Interviewer: The target is the hydrogenase maturation factor HypA from Alphaproteobacteria.

Target sequence: MHELTVVEGLMGILTSHAKANAIARITSVHVVIGRLRGLDRRQIAGCFEILAEGTLAEGARLDIEEIGIEGRCRDCGQTFAVPGFQIQCPTCSSVAVDLLSGQELHIKTFEGKTLEDLGVEESAASTT

Starting binder: QPYIPSAKRIVIPKPGTNKFIFGLELEDGSYFYEDDDDGKFRFFDADDNEIEANPDYYKYLQI

Folding the sequences together gives this model.
Amino acid sequence: MHELTVVEGLMGILTSHAKANAIARITSVHVVIGRLRGLDRRQIAGCFEILAEGTLAEGARLDIEEIGIEGRCRDCGQTFAVPGFQIQCPTCSSVAVDLLSGQELHIKTFEGKTLEDLGVEESAASTT
Amino acid sequence: QPYIPSAKRIVIPKPGTNKFIFGLELEDGSYFYEDDDDGKFRFFDADDNEIEANPDYYKYLQI
């Protein structure tokens, strides 16, 4: 599944950098996905929930920001939003278009807590 | 197309929050990130001085 491979990559990047910054629990993640990626939002979210189990990202909220396709016509210079996936200038019908957006695939931000923030209390679970 | 060197992912803590911003550091030590407050990309040299945007920065925004 293409979405599974994408989320595996995101999870690896997310968890390694969170650990490098002393984060023990990830509570939310904001990802940016361009429409040219052709990824299904619900499948990305489902894969994230499954792959996060047993990691520091377990139960984290995933926020997906979709970025539309924008182009600049090479022939007339007009910038425009691309409807659907038809990459063609609306003014002059040229297919010679530079893509300005729509290919994004990255983590923008995350929120997390250190062990100190979590207030890890062994005694609360077993001895009180 | 101009040479687009490899970039390394970095994490920038947002002051006064428990939020962390992913940024990209280039081979020359310059870096950029998307400011969470306004969605604008900010660019810095290796000495943390703010500099003009790299017009091709969007090509680095991949996993």

Designer: All structures and binding outcomes here are predictions, with no measurements behind them.

Interviewer: Take F22Y. Binder F22, on strand 2, lies against target I13, L14, H17, I107 and F110 and pairs its backbone with K108. What does an added hydroxyl do?

Designer: The variant is far less likely to bind, by the model, and no reliable bound arrangement emerges. Perhaps this largely hydrophobic pocket cannot accommodate the hydroxyl. The starting binder remains the working design.

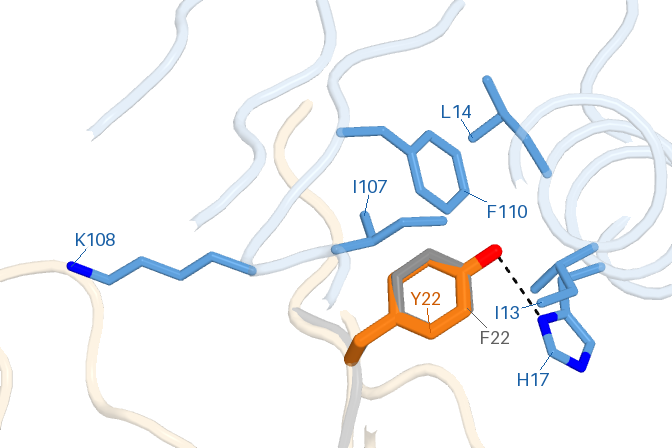
Binder F22Y near target I13, H17, I107 and F110, with the old side chain gray, the new one orange and target residues blue. Only one of the repeated predictions is pictured each time, with dashes for its possible hydrogen bonds; the discussion ignores those that don't recur across predictions.

Interviewer: What about N18H? This binder loop residue makes a backbone hydrogen bond with target G112.

Designer: It is predicted to bind more tightly. Histidine keeps that bond and reaches target D117, probably extending the interface, while binder Y58 gains contact with target L100. N18H joins the working design.

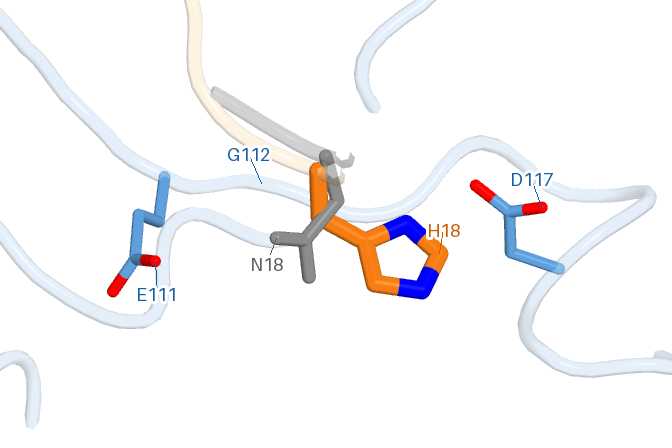
Binder N18H with target E111, G112 and D117.

Interviewer: How do F20I, I21D and L61T fare together? Binder F20 touches target I23 and F110, binder I21 touches target T109, and binder L61 meets target E104 and H106. Both F20 and L61 also bond to the target's backbone.

Designer: The combination is predicted to be very damaging and is dropped. The binder cannot be placed with confidence. Lost hydrophobic packing is a plausible cause, but this variant cannot apportion the blame.

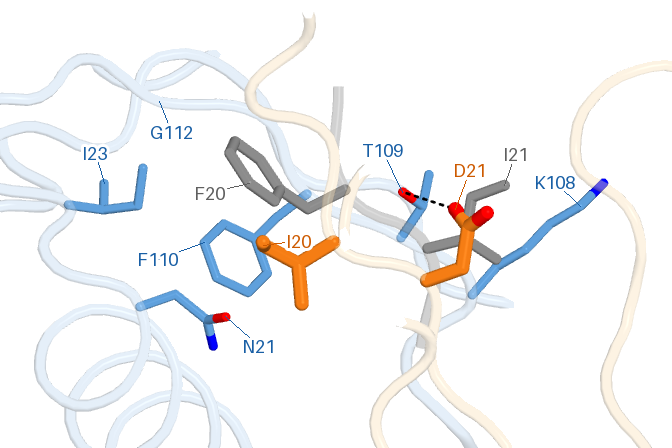
Binder F20I and I21D with target I23, T109 and F110.

Interviewer: And R9S with F20Y? Binder R9, on strand 1, rests on target helix residues I13 and H17, and binder F20 on target I23 and F110.

Designer: The modelled interface improves, and both mutations are kept. Serine gives up target I13 but hydrogen-bonds to H17. Tyrosine preserves the ring's contacts and adds target N21, which binder V11 stops touching. Either mutation could account for the gain.

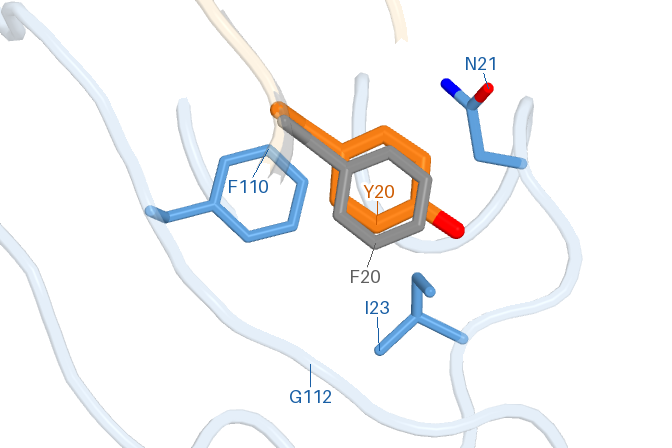
Binder F20Y with target N21, I23 and F110.

Interviewer: Binder Y20 now covers target N21, I23 and F110. What happens with Y20K?

Designer: It is predicted to bind much more weakly, so tyrosine stays. Lysine holds on to target F110 and its backbone but loses N21 and I23, and binder H18 parts from target K113 and D117. A flexible, charged chain seems a poor substitute for a broad ring on this mostly nonpolar patch.

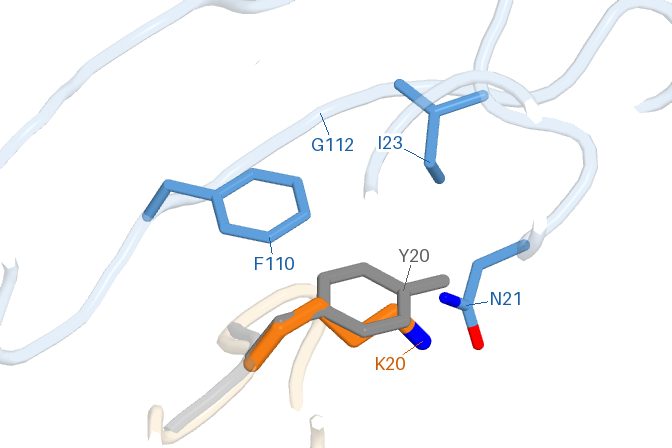
Binder Y20K with target N21, I23 and F110.

Interviewer: Consider S9N with F22D. Binder S9 hydrogen-bonds to target H17, and binder F22 sits among target I13, H17, I107, K108 and F110.

Designer: The modelled interface deteriorates sharply, and neither is kept. Asparagine trades target H17 for I13. Aspartate hydrogen-bonds to target H17 but loses I13 and F110. Putting a charge in a hydrophobic pocket is probably costly, although S9N may contribute.

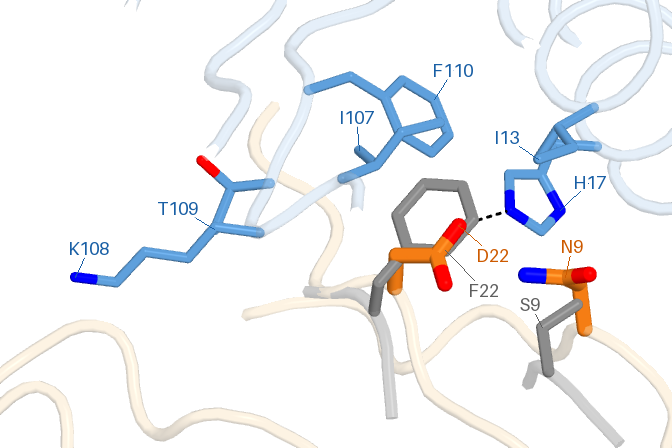
Binder F22D and S9N with target I13, H17, I107 and F110.

Interviewer: What of F22I in that pocket, with K59S and Q62N? Binder K59 has no lasting target contact, while binder Q62 hydrogen-bonds to target R37 and touches Q103.

Designer: This variant is predicted to bind worse and is set aside. Isoleucine retains target H17, I107 and F110 but misses I13. Binder N62 only grazes target R37 and L105, and binder S59 remains unengaged. An underfilled pocket and the lost hydrogen bond could both matter.

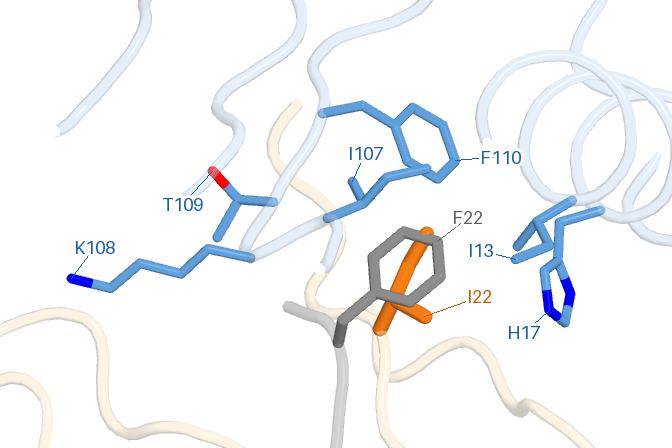
Binder F22I with target I13, H17, I107 and F110.

Interviewer: Binder I21, on strand 2, leans on target T109. How does I21E do?

Designer: It is predicted to bind more weakly, so isoleucine stays. Glutamate still touches target T109, as binder D36 now does, so the contacts don't explain the decline. Possibly the beta-branched isoleucine better supports the strand that pairs with the target.

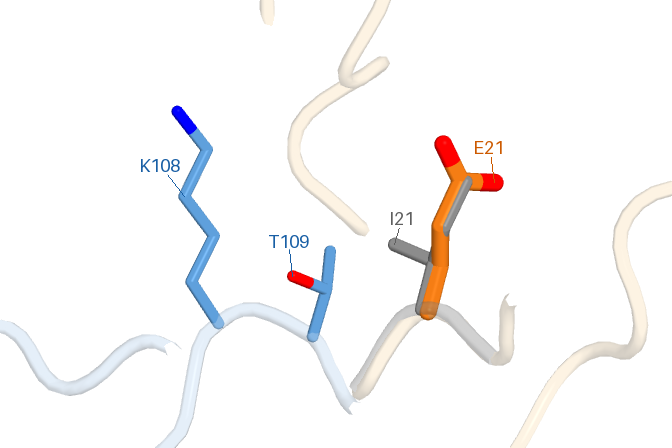
Binder I21E with target K108 and T109.

Interviewer: And Y20R, D36E and Q62I? Binder Y20 lies over target N21, I23 and F110, binder D36 just brushes target T109, and binder Q62 engages target R37 and Q103.

Designer: By the model, this variant is much less likely to bind, and the working design stands. Arginine keeps only target F110, glutamate skims target K108 and T109, and isoleucine finds no stable partner. The resemblance to Y20K suggests that the missing ring matters, though the other mutations may add to the cost.

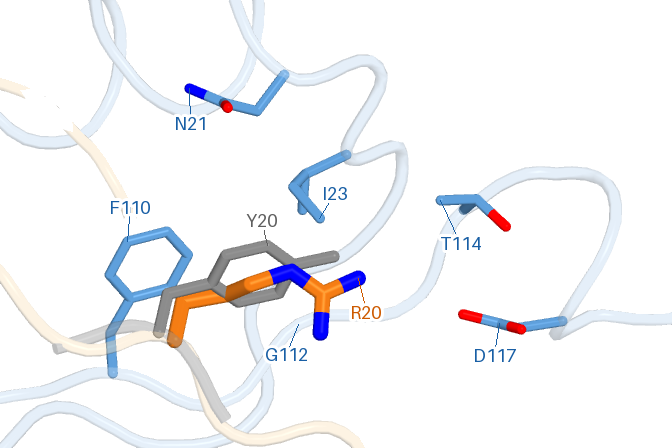
Binder Y20R with target N21, I23, F110 and D117.

Interviewer: Suppose F22I comes with F32V. Binder F22 occupies the pocket between target helix and strand, while binder F32, on strand 3, makes no sustained target contact.

Designer: The pair is predicted to be damaging and is discarded. Isoleucine touches target I107 and F110 but neither I13 nor H17, and valine stays off the target. Isoleucine again seems too short to span the pocket, although F32V might also disturb the binder's own fold.

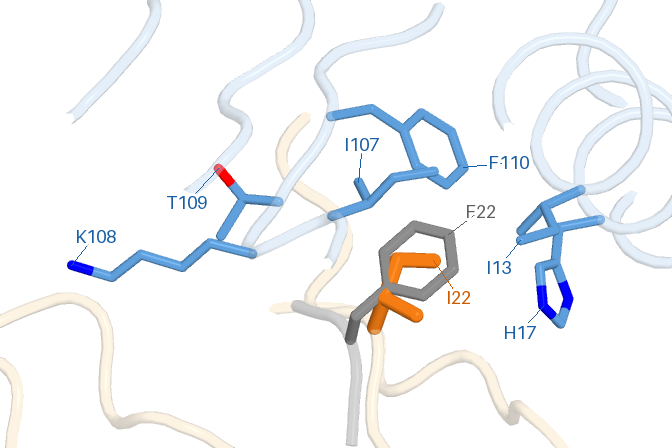
Binder F22I among target I13, H17, I107, K108 and F110.

Interviewer: What does I21D do alone, replacing the binder side chain that rests on target T109?

Designer: It is predicted to bind far worse and is not adopted. Aspartate hardly reaches target K108 or T109, and neighbouring binder K19 and F22 lose packing against target T109 and K108, respectively. Aspartate is shorter than glutamate and generally less suited to strands, which may explain the larger penalty.

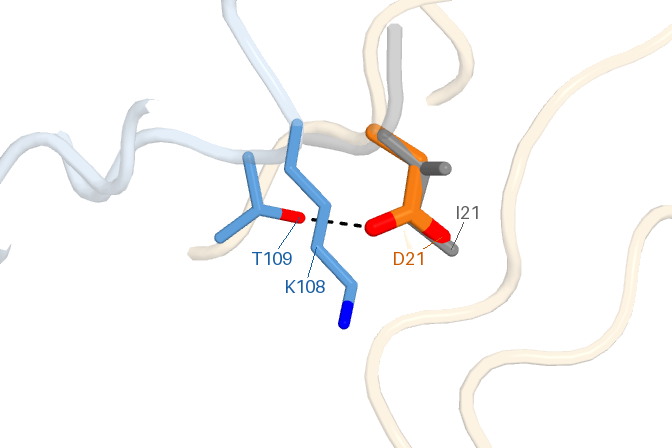
Binder I21D with target K108 and T109.

Interviewer: How about L61I? Binder L61, in the helix, contacts target E104 and H106 and makes a backbone hydrogen bond with L105.

Designer: The modelled interface deteriorates, so leucine remains. Isoleucine holds no steady contact, and binder Q62 loses its bond to target R37. Branching close to the backbone may shift the end of the helix and the tail beyond it.

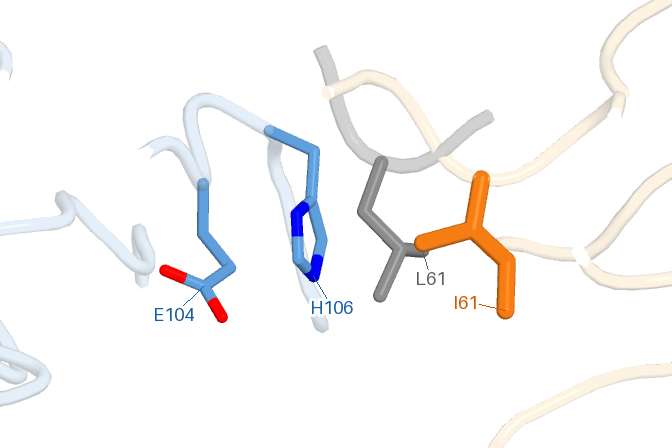
Binder L61I with target E104 and H106.

Interviewer: F22N puts an amide where the binder's ring meets target I13, H17, I107, K108 and F110. What follows?

Designer: The variant is less likely to bind, by the model, and phenylalanine is retained. Asparagine hydrogen-bonds to target H17 and the I107 backbone, but loses I13 and F110. The new polar bonds apparently cannot repay the lost hydrophobic packing.

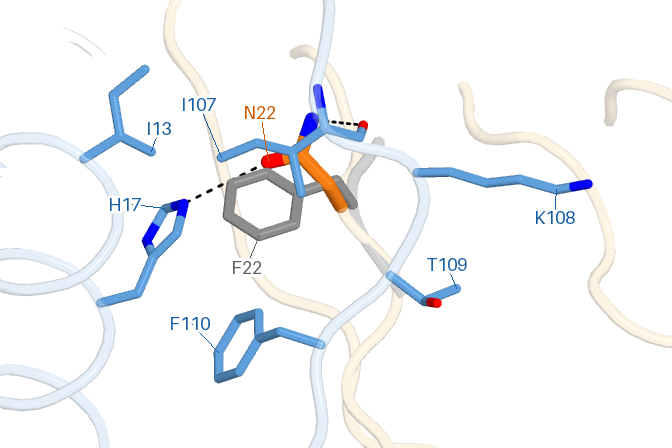
Binder F22N with target I13, H17, I107 and F110.

Interviewer: Take H18N, G39N and Y58I. Binder H18 bonds to the target G112 backbone and touches K113 and D117. Binder G39 has no regular partner, and binder Y58 lies against target L100.

Designer: They are predicted to be tolerated, with about the same binding, and the working design is unchanged. Binder N18 keeps only the backbone bond and I58 leaves the target, while binder N39 gains a hydrogen bond to target K108. Gains and losses may cancel.

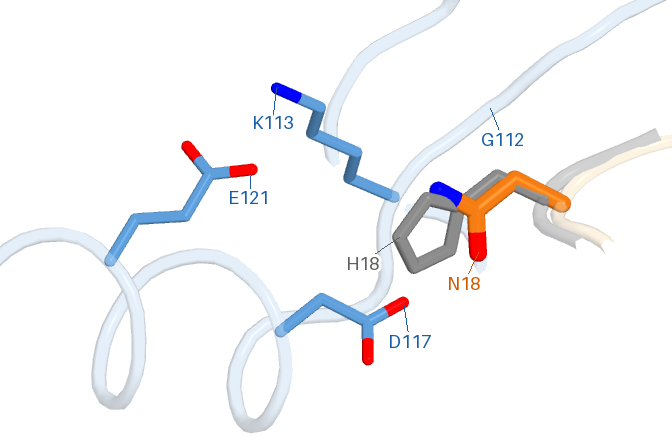
Binder H18N with target G112, K113 and D117.

Interviewer: What about S9R, S30T and Q62N? Binder S9 hydrogen-bonds to target H17, binder S30 has no persistent target contact, and binder Q62 meets target R37 and Q103.

Designer: This variant is predicted to bind better and becomes the working design. The restored arginine lies along target I13 and H17, and threonine stays unengaged. Asparagine nestles against target E104 and L105, hydrogen-bonding to the L105 backbone and to H106, while the binder I63 backbone picks up target R37. A better-anchored tail may be the reason, but no mutation is isolated, and Q62N forms no such bonds alongside F22I and K59S.

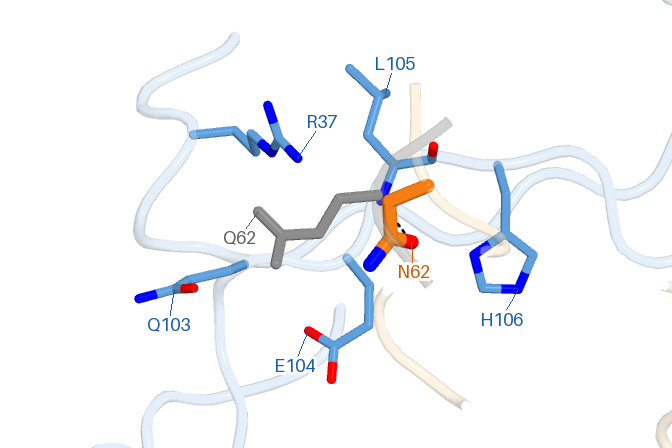
Binder Q62N with target R37, E104, L105 and H106.

Interviewer: Binder E34, on strand 3, forms a salt bridge with target K108. What does E34Y do?

Designer: It is predicted to bind about as well, and glutamate stays. Tyrosine lies against target K108 without the salt bridge, and binder K19 loses target E111. Packing a ring along the lysine may make up for the missing charge pair.

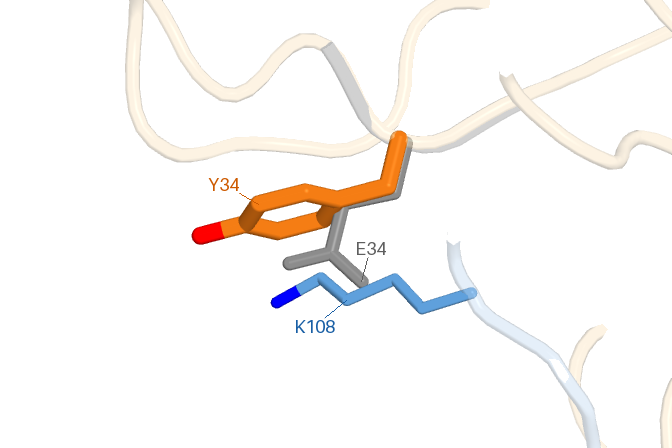
Binder E34Y with target K108.

Interviewer: And R9L with E34D? Binder R9 contacts target I13 and H17, and binder E34 pairs with target K108.

Designer: The variant is predicted to bind more weakly, so neither carries forward. Leucine keeps the helix contacts and adds a bond from its backbone to target H17. Aspartate touches target K108, but the salt bridge passes to binder D36. Binder H18 also loses its hydrogen bond to target D117. Aspartate's shorter reach may contribute, though the contacts give no clear cause.

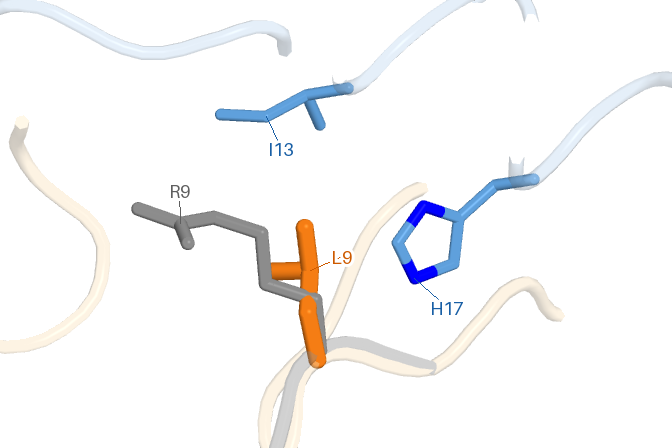
Binder R9L with target I13 and H17.

Interviewer: How do E34R and I63R fare? Binder E34 has that salt bridge to target K108. Binder I63 sits against target G9, L10 and L105, with its backbone bonded to R37 and L105.

Designer: They are predicted to be severely damaging and are rejected. Binder R34 has no stable target contact, R63 scarcely meets target L105 and H106, and binder L61 and N62 lose contacts too. Repulsion from target K108 and loss of the tail's hydrophobic anchor are both plausible.

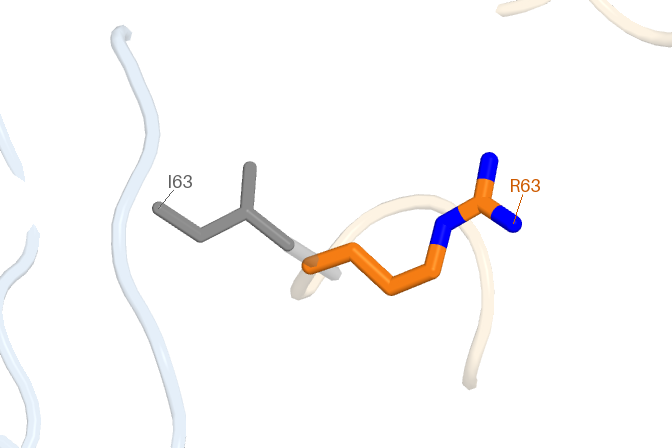
Binder I63R, with the old binder laid onto the new pose and no target residue close enough to be drawn.

Interviewer: Where does that leave the design?

Designer: The best overall carries N18H, F20Y, S30T and Q62N, with position 9 back to arginine. It is predicted to bind far better than the start, with a confidently modelled interface.

Final sequence: QPYIPSAKRIVIPKPGTHKYIFGLELEDGTYFYEDDDDGKFRFFDADDNEIEANPDYYKYLNI

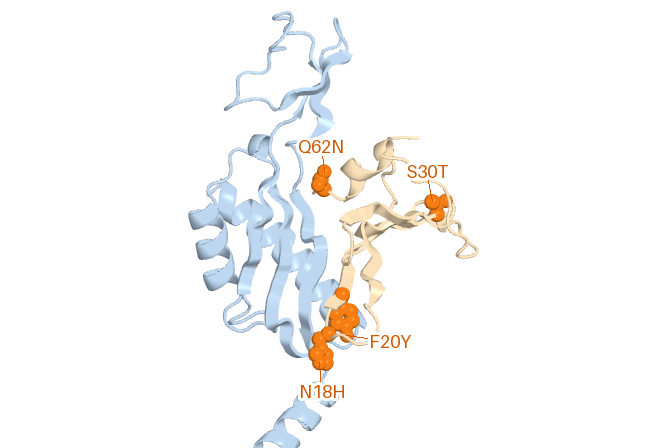
The whole final complex, with the target pale blue, the binder pale orange and side chains that differ from the start as orange spheres.

Interviewer: What does this target want from a binder?

Designer: The predictions favor backbone pairing with target K108, F110 and G112, backed by aromatic side chains. Binder position 22 does best with phenylalanine, spanning target I13, H17, I107 and F110. Position 20 suits tyrosine or phenylalanine over target I23 and F110, and position 21 suits isoleucine against target T109.

Around that core, they favor binder H18 beside target D117, and a binder tail of L61, N62 and I63 along target E104 to H106, though N62's benefit is never isolated. Arginine and serine both serve at binder position 9, and glutamate or tyrosine at 34 beside target K108.

The predictions argue against tyrosine or smaller replacements at binder position 22, long basic side chains at 20, acids at 21 and isoleucine at 61. Arginines at 34 and 63 are also disfavored, at least together.